# Designing a nanobody against a plasmid stabilization protein from Haliea

The surface this nanobody covers on the Haliea plasmid stabilization protein takes in an arginine-bearing helix, the largely hydrophobic loop after it, parts of nearby strands and loops, and the N-terminal tail. All structures and outcomes here are computed predictions, plausible but untested by experiment.

Target sequence: MLFGRQKPNQGCLPIEAAENPPFPSLTSLRHPEVEIKLLKLAQLEFEEAVTYYESEQIGLGGRFRSEVLRSISRIQQFPIAYQQFSPGTRRCLIAKFPYGIIYHYSPEQDEIVIVAIAHLHRRPDYWVSRES

Starting nanobody: DVQLVESGGGSVQAGGSLRLSCAASGRTSSIASMAWFRQAPGKEREFVVAIRGGDGSTSYADSVKGRFTISVDNAKDTVYLQMNSLKPEDTAVYYCAAGGRSYSTGVRVTYWGLGTQVTVSS

Predicted structure:
Amino acid sequence: MLFGRQKPNQGCLPIEAAENPPFPSLTSLRHPEVEIKLLKLAQLEFEEAVTYYESEQIGLGGRFRSEVLRSISRIQQFPIAYQQFSPGTRRCLIAKFPYGIIYHYSPEQDEIVIVAIAHLHRRPDYWVSRES
Amino acid sequence: DVQLVESGGGSVQAGGSLRLSCAASGRTSSIASMAWFRQAPGKEREFVVAIRGGDGSTSYADSVKGRFTISVDNAKDTVYLQMNSLKPEDTAVYYCAAGGRSYSTGVRVTYWGLGTQVTVSS
């Protein structure tokens, strides 16, 4: 059974009955999403890009924001699916914009750190000093 | 832990349809989400669609919204990708992916199929 031993329907709905079971540790019918942290400089890059695109066209900054958020959600579901970009990082390209999300995934902490939200024409290692 | 086998690829003309299948076997109860990725020659692998195990929510790449539909047959441990209104830019190797955790270590892992070729001629 995909997604554990839930009753199959059109979707994969959680059927966890919260009555008695404390945590669903045995079957884990829900897998919590991996934690996301943004470095301060990555957040500033994101906000600068949003502001830039909005100044170019009303609503374009909002579309950029939406694409970044969608990309982050996909990274949370599949943190090791994206191509390695530099030692310790991976890159997820953002649809419709010349930007990528550079991130590190820590298996030990089950955590993603977004290191940069970078224009693809910037130097490939300008963010290396941000990594611990 | 988990093995994924894709099928259903092939050649069609633009505007045509294909249905891809991804059969999962092994410890499939550890799978939390399923997705399709694709890779065209000379391009990075790109996300196509995913479905979450918990709430059954789906997320589609904008380039395929309205044309592609993901579905799951839990009785067969199989995920499908119905592809309609195909375009030449949909030409790629399509990979099934499953996100889950390793039974022995609990570490998050991604399982991949070997891929199935889809070719759309103009």

Numbering runs sequentially along each chain, without an antibody scheme. Every substitution is made in the binder and judged against the working design, meaning the best one so far.

## Ala97Leu

As far as predicted binding goes, Ala97Leu is highly beneficial. Alanine at this CDR3 position only grazes target Phe78, whereas leucine rests against both Phe78 and Ala81. The longer side chain probably fills a gap beside the hydrophobic loop. This variant becomes the working design.

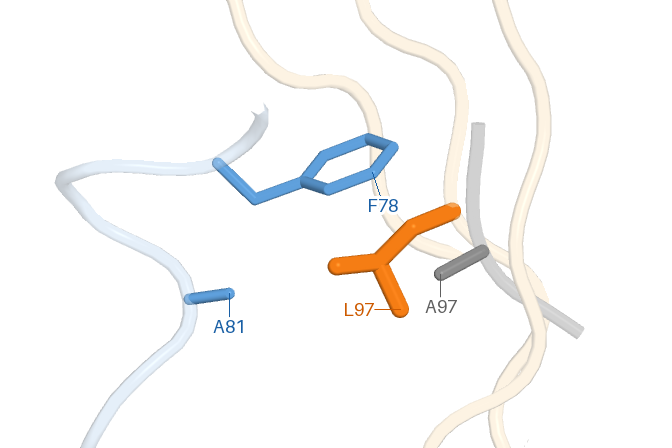
Ala97Leu beside target Phe78 and Ala81, with the old side chain gray, the new one orange and target residues blue. Here and below, any dashes link polar atoms that lie close in one sampled model; the text goes by what most predictions agree on, which may be fewer bonds.

## Leu97Phe

The binder bearing Leu97Phe is predicted to stick to the target better than the working design. Phenylalanine keeps the same target partners, Phe78 and Ala81, and its flat ring may cover them more fully.

Elsewhere, binder Ile51 gains contact with target Phe3, and binder Trp112 moves from target Ala81 to Ile80. Binder Arg52 stops leaning on target Gln77, and the backbone of binder Tyr60 loses its hydrogen bond to target Arg74. Phe97 is carried forward.

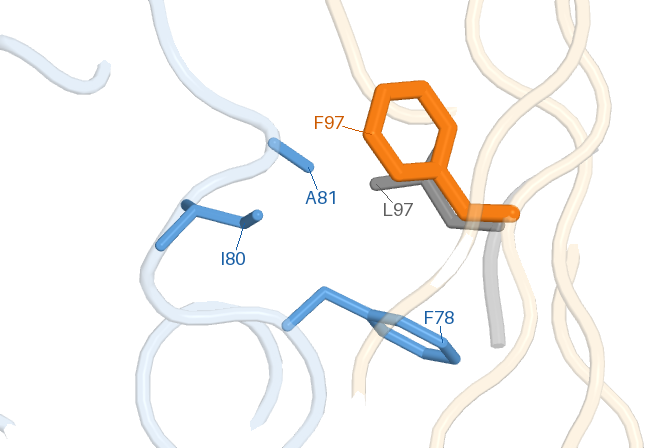
Leu97Phe with target Phe78, Ile80 and Ala81.

## Ser29Asp

For Ser29Asp, the computed verdict is inconsequential. In CDR1, serine lies against target Gly4, while aspartate only skims Met1, Phe3 and Gly4. The added charge forms no salt bridge with the tail, and serine stays.

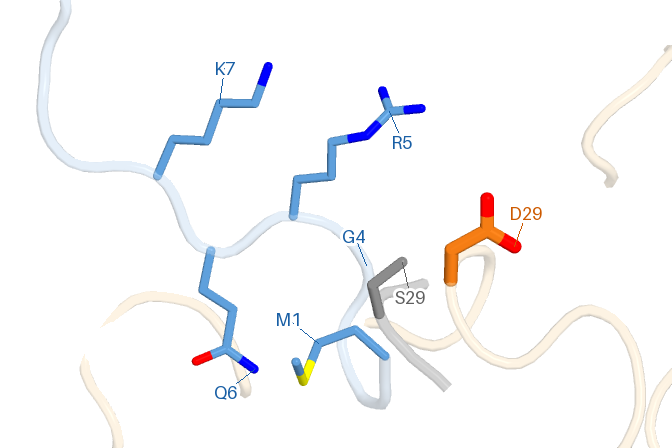
Ser29Asp with target Met1, Gly4, Arg5, Gln6 and Lys7.

## Arg52Lys

The Arg52Lys variant is expected to bind about as strongly as the working design. This CDR2 arginine forms a salt bridge with target Glu33, whereas the shorter lysine only brushes Glu33 and Gln77. Either the bridge contributes little or a nearby positive charge is enough. Arginine is retained.

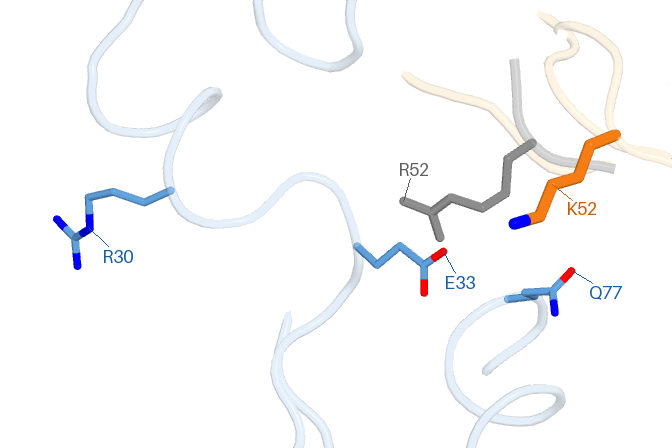
Arg52Lys with target Arg30, Glu33 and Gln77.

## Ile31Leu

Carrying Ile31Leu, the modelled complex appears about as stable as before. Both side chains sit against target Phe3 from CDR1, suggesting that this contact accepts either branching pattern. Binder Ala50 picks up a contact with target Phe78, without evident benefit, and isoleucine stays.

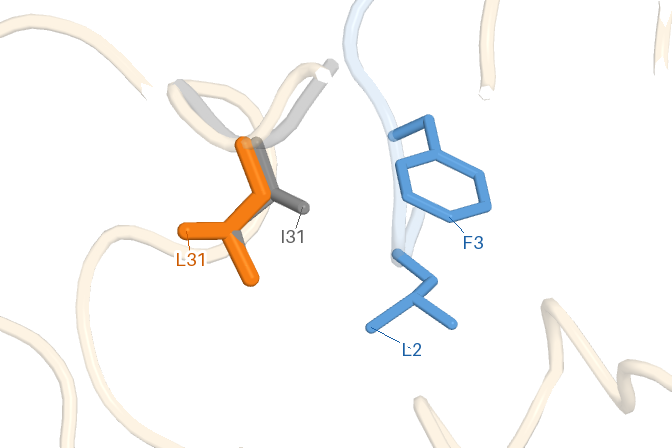
Ile31Leu beside target Leu2 and Phe3.

## Gly99Asp

For predicted binding, Gly99Asp is severely detrimental. The CDR3 glycine makes glancing contact with target Phe78, and with aspartate the binder cannot be placed reliably. Burying a carboxylate beside that ring could be costly, or the loop may need glycine's backbone freedom. The variant is dropped.

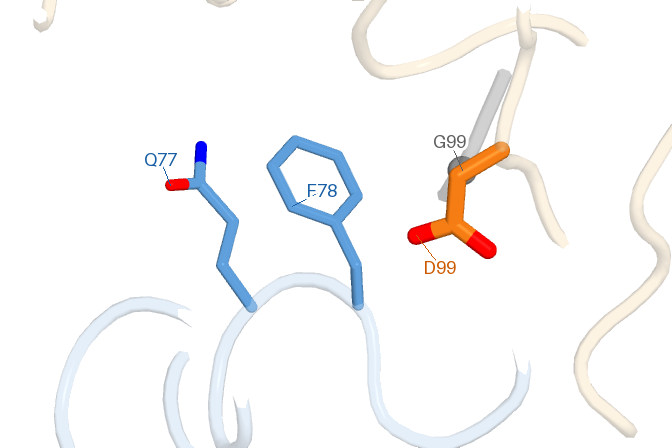
Gly99Asp with target Gln77 and Phe78.

## Ala35Ile

The binder bearing Ala35Ile is predicted to hold the target far less well than the working design. Alanine, at the end of CDR1, puts its methyl group against target Phe78. The variant has no dependable binding geometry. Since isoleucine is also hydrophobic, crowding is the likelier problem, and alanine is kept.

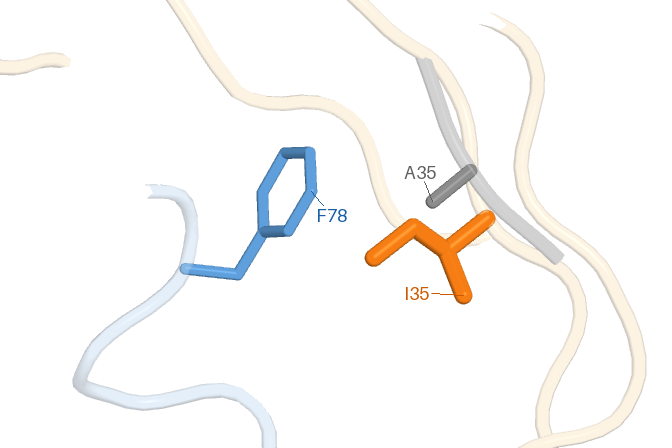
Ala35Ile beside target Phe78.

## Ser102Phe

The computed verdict on Ser102Phe is strongly detrimental. This CDR3 serine has no lasting contact with the target, and the variant's placement is uncertain, so contacts do not explain the drop. A bulky ring might change how the loop folds. Serine stays.

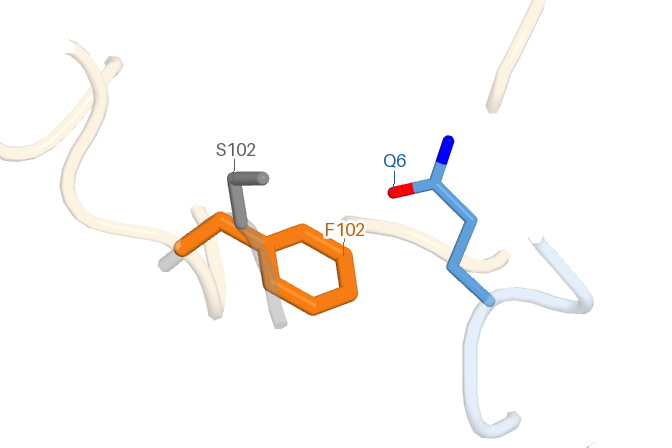
Ser102Phe laid onto the earlier design's pose, with target Gln6.

## Arg27Lys

The Arg27Lys variant is predicted to bind about as strongly as the working design. Neither residue engages the target consistently from this CDR1 position, although the binder shifts on the surface. That fits a charge-preserving substitution outside the main interface. It is not adopted.

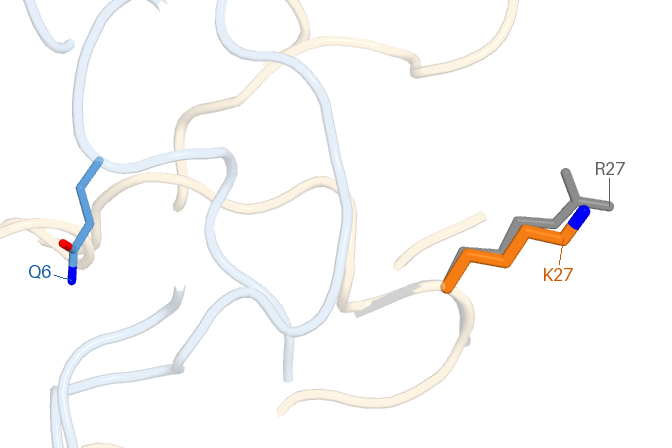
Arg27Lys with target Gln6.

## Gly54Asp

With Gly54Asp, the complex's computed stability is essentially unchanged. Glycine in CDR2 has no regular target partner. Aspartate just reaches target Arg30, and the binder settles differently. The charges are complementary but form no salt bridge, which may be why nothing is gained. Glycine remains.

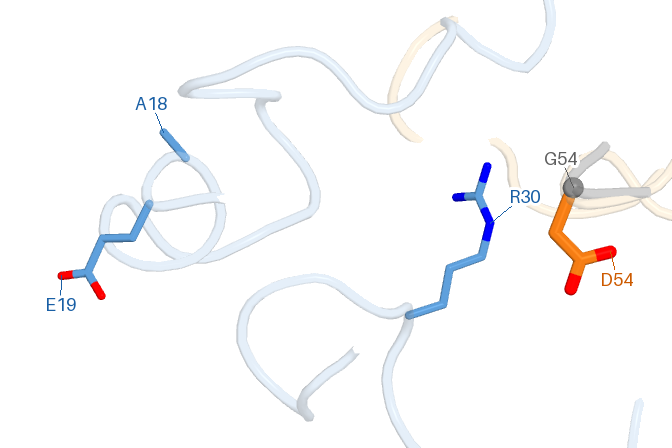
Gly54Asp with target Ala18, Glu19 and Arg30.

## Ala35Tyr

In terms of predicted binding, Ala35Tyr is highly detrimental. Alanine's contact with target Phe78 gives way to a complex with no trustworthy arrangement. Aromatic rings can stack favorably, but as with isoleucine, there seems to be too little room. The working design is unchanged.

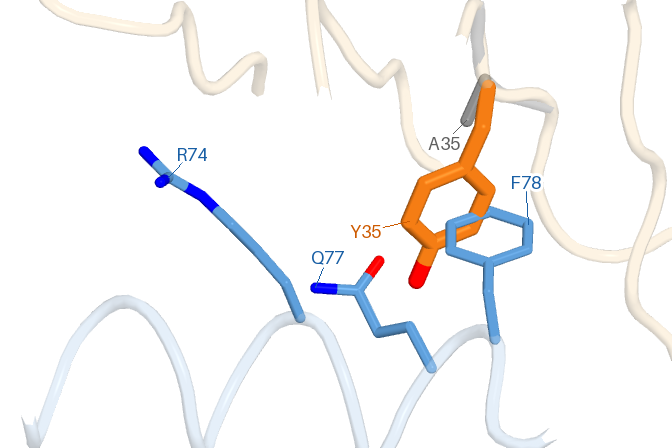
Ala35Tyr laid onto the earlier design's pose, with target Arg74, Gln77 and Phe78.

## Ser59Asp

The binder bearing Ser59Asp is expected to stick better than the working design. In CDR2, serine makes only marginal contact with Arg74 on the target helix, while aspartate forms a salt bridge with it. This charge pairing plausibly outweighs the packing lost between binder Asp77 and target Leu2. Asp59 joins Phe97 in the working design.

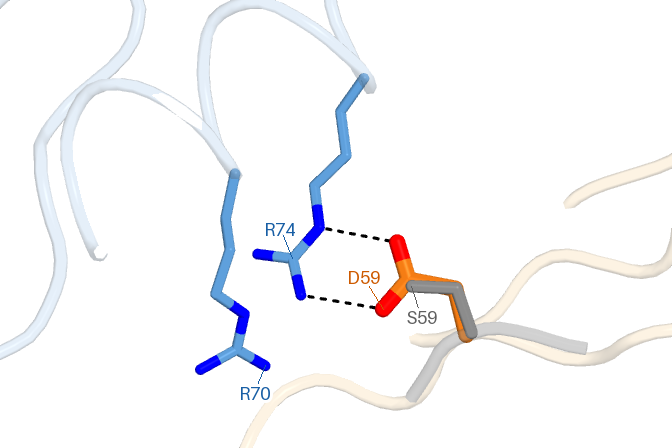
Ser59Asp beside target Arg70 and Arg74.

## Ala35Glu

For Ala35Glu, the predicted verdict is severely detrimental. Alanine nestles against target Phe78, but the glutamate variant finds no convincing placement. Charge beside the ring may add a penalty, yet aliphatic, aromatic and acidic replacements all fare badly, pointing to size as the shared cause. Alanine stays.

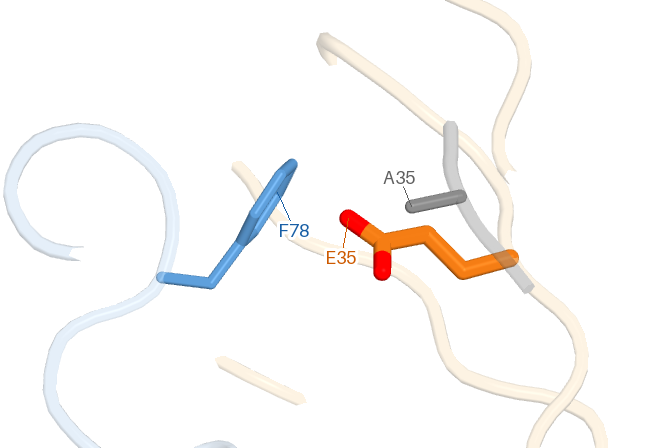
Ala35Glu beside target Phe78.

## Ser30Gln

The Ser30Gln variant is computed to bind about as strongly as the working design. The CDR1 serine grazes target Gly4, and glutamine holds no persistent contact, so this side chain seems to matter little. Binder Arg108 gains contact with target Pro79, but the substitution is not kept.

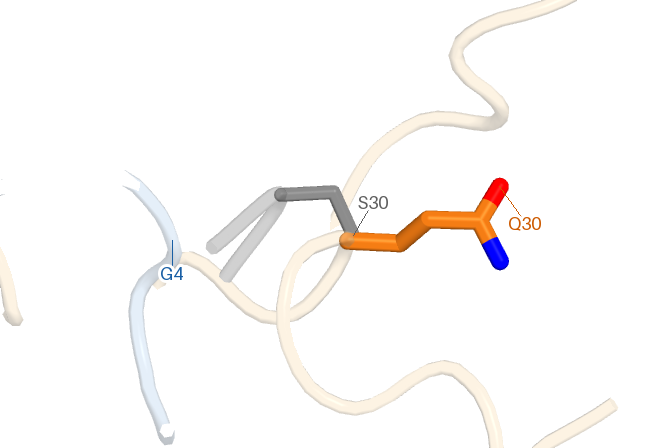
Ser30Gln with target Gly4.

## Ser33Gly

Carrying Ser33Gly, the modelled complex appears less stable than with the working design. Both residues lightly touch target Phe3 and Phe78, so the contact changes lie elsewhere. Binder Ile31 loses its packing against target Leu2 and its backbone hydrogen bond with Phe3, while binder Asp77 and Arg108 gain contacts with target Leu2 and Pro79, respectively. Glycine may loosen CDR1 where it meets the tail, and serine is retained.

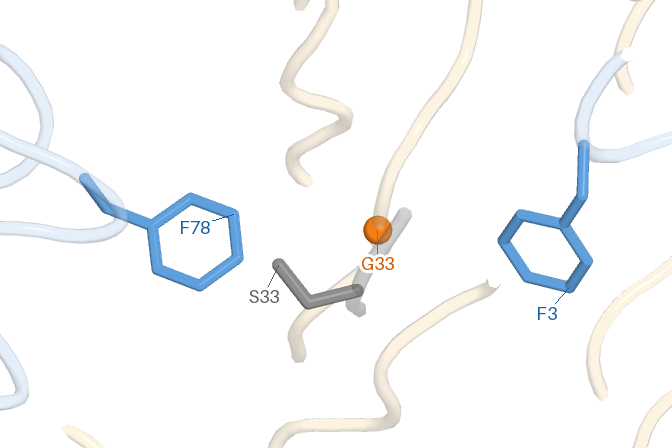
Ser33Gly with target Phe3 and Phe78.

## Tyr103Leu

As far as predicted binding goes, Tyr103Leu is neutral. The CDR3 tyrosine only skims target Lys7, and leucine has no stable partner, suggesting that the ring adds little. Binder Ile31 also loses contact with target Leu2, at no apparent cost. Tyrosine stays.

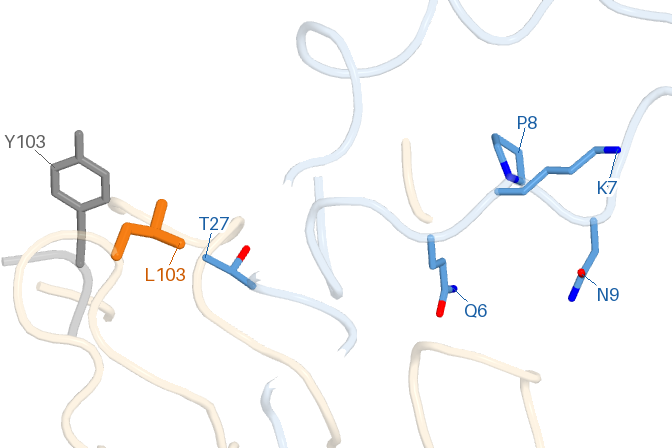
Tyr103Leu with target Gln6, Lys7, Pro8, Asn9 and Thr27.

## Ser29Tyr

The binder bearing Ser29Tyr is predicted to stick about as well as the working design. Ser29 now lies against target Arg5 and shares a backbone hydrogen bond with it, and tyrosine keeps neither contact. Binder Ile31 loses its packing against target Leu2 and its backbone bond with Phe3, while binder Arg101 gains a hydrogen bond to the backbone of target Pro32.

The same Ile31 losses accompany Ser33Gly, so they alone may not explain that variant's decline. Ser29 is kept.

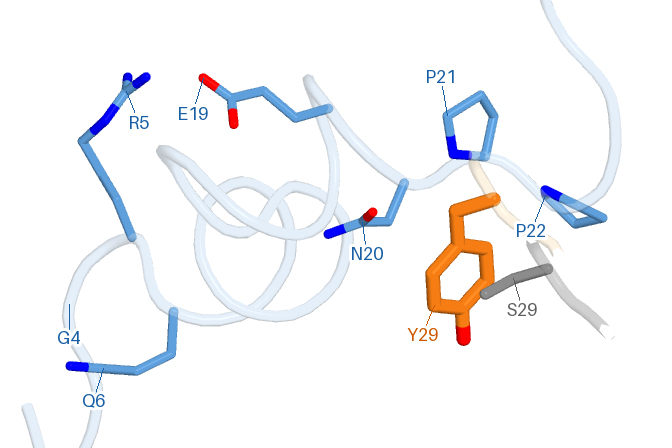
Ser29Tyr with target Gly4 to Gln6 and Glu19 to Pro22.

## The final design: Ser59Asp and Ala97Phe

The best design overall carries Ser59Asp and Ala97Phe, the latter reached by way of leucine. It is predicted to bind far better than the starting nanobody, and its interface is modelled with confidence.

Final sequence: DVQLVESGGGSVQAGGSLRLSCAASGRTSSIASMAWFRQAPGKEREFVVAIRGGDGSTDYADSVKGRFTISVDNAKDTVYLQMNSLKPEDTAVYYCFAGGRSYSTGVRVTYWGLGTQVTVSS

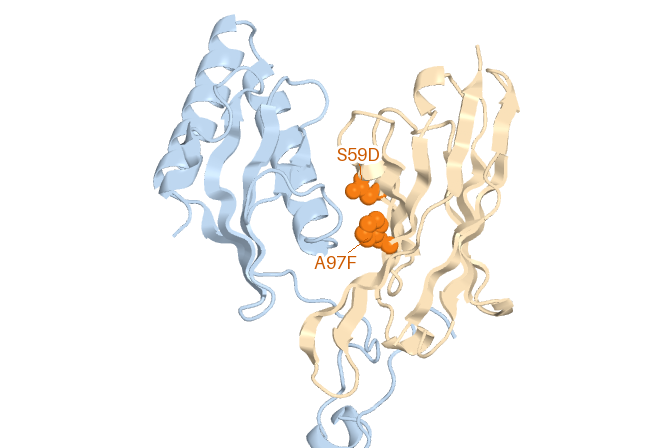
The whole final complex, with the target pale blue, the binder pale orange, and the Asp59 and Phe97 side chains as orange spheres.

## What this target wants from a binder

The predictions favor a close hydrophobic fit around target Phe78 and Ala81. Binder position 97 does best with a large nonpolar side chain, phenylalanine among those tried, while position 35 favors the small alanine. Binder Phe37 shares that patch, and Thr110 and Trp112 cover target Ile80. A second hydrophobic cluster, binder Ile31, Met34, Ile51 and Val72, holds target Phe3, with leucine also acceptable at 31.

Around these patches, the predictions favor charges that reach a partner, most clearly binder Asp59 opposite target Arg74. Other salt bridges join binder Glu44 to target Arg91, binder Asp62 to target Arg70 and Lys96, and binder Arg101 and Arg108 to target Asp110, though no variant tests them. Binder position 52, facing target Glu33, accepts arginine or lysine.

The substitutions tried at binder positions 27, 29, 30, 54 and 103 make little predicted difference. The changes to avoid, according to the predictions, are larger side chains at 35, aspartate at 99, phenylalanine at 102 and, less severely, glycine at 33.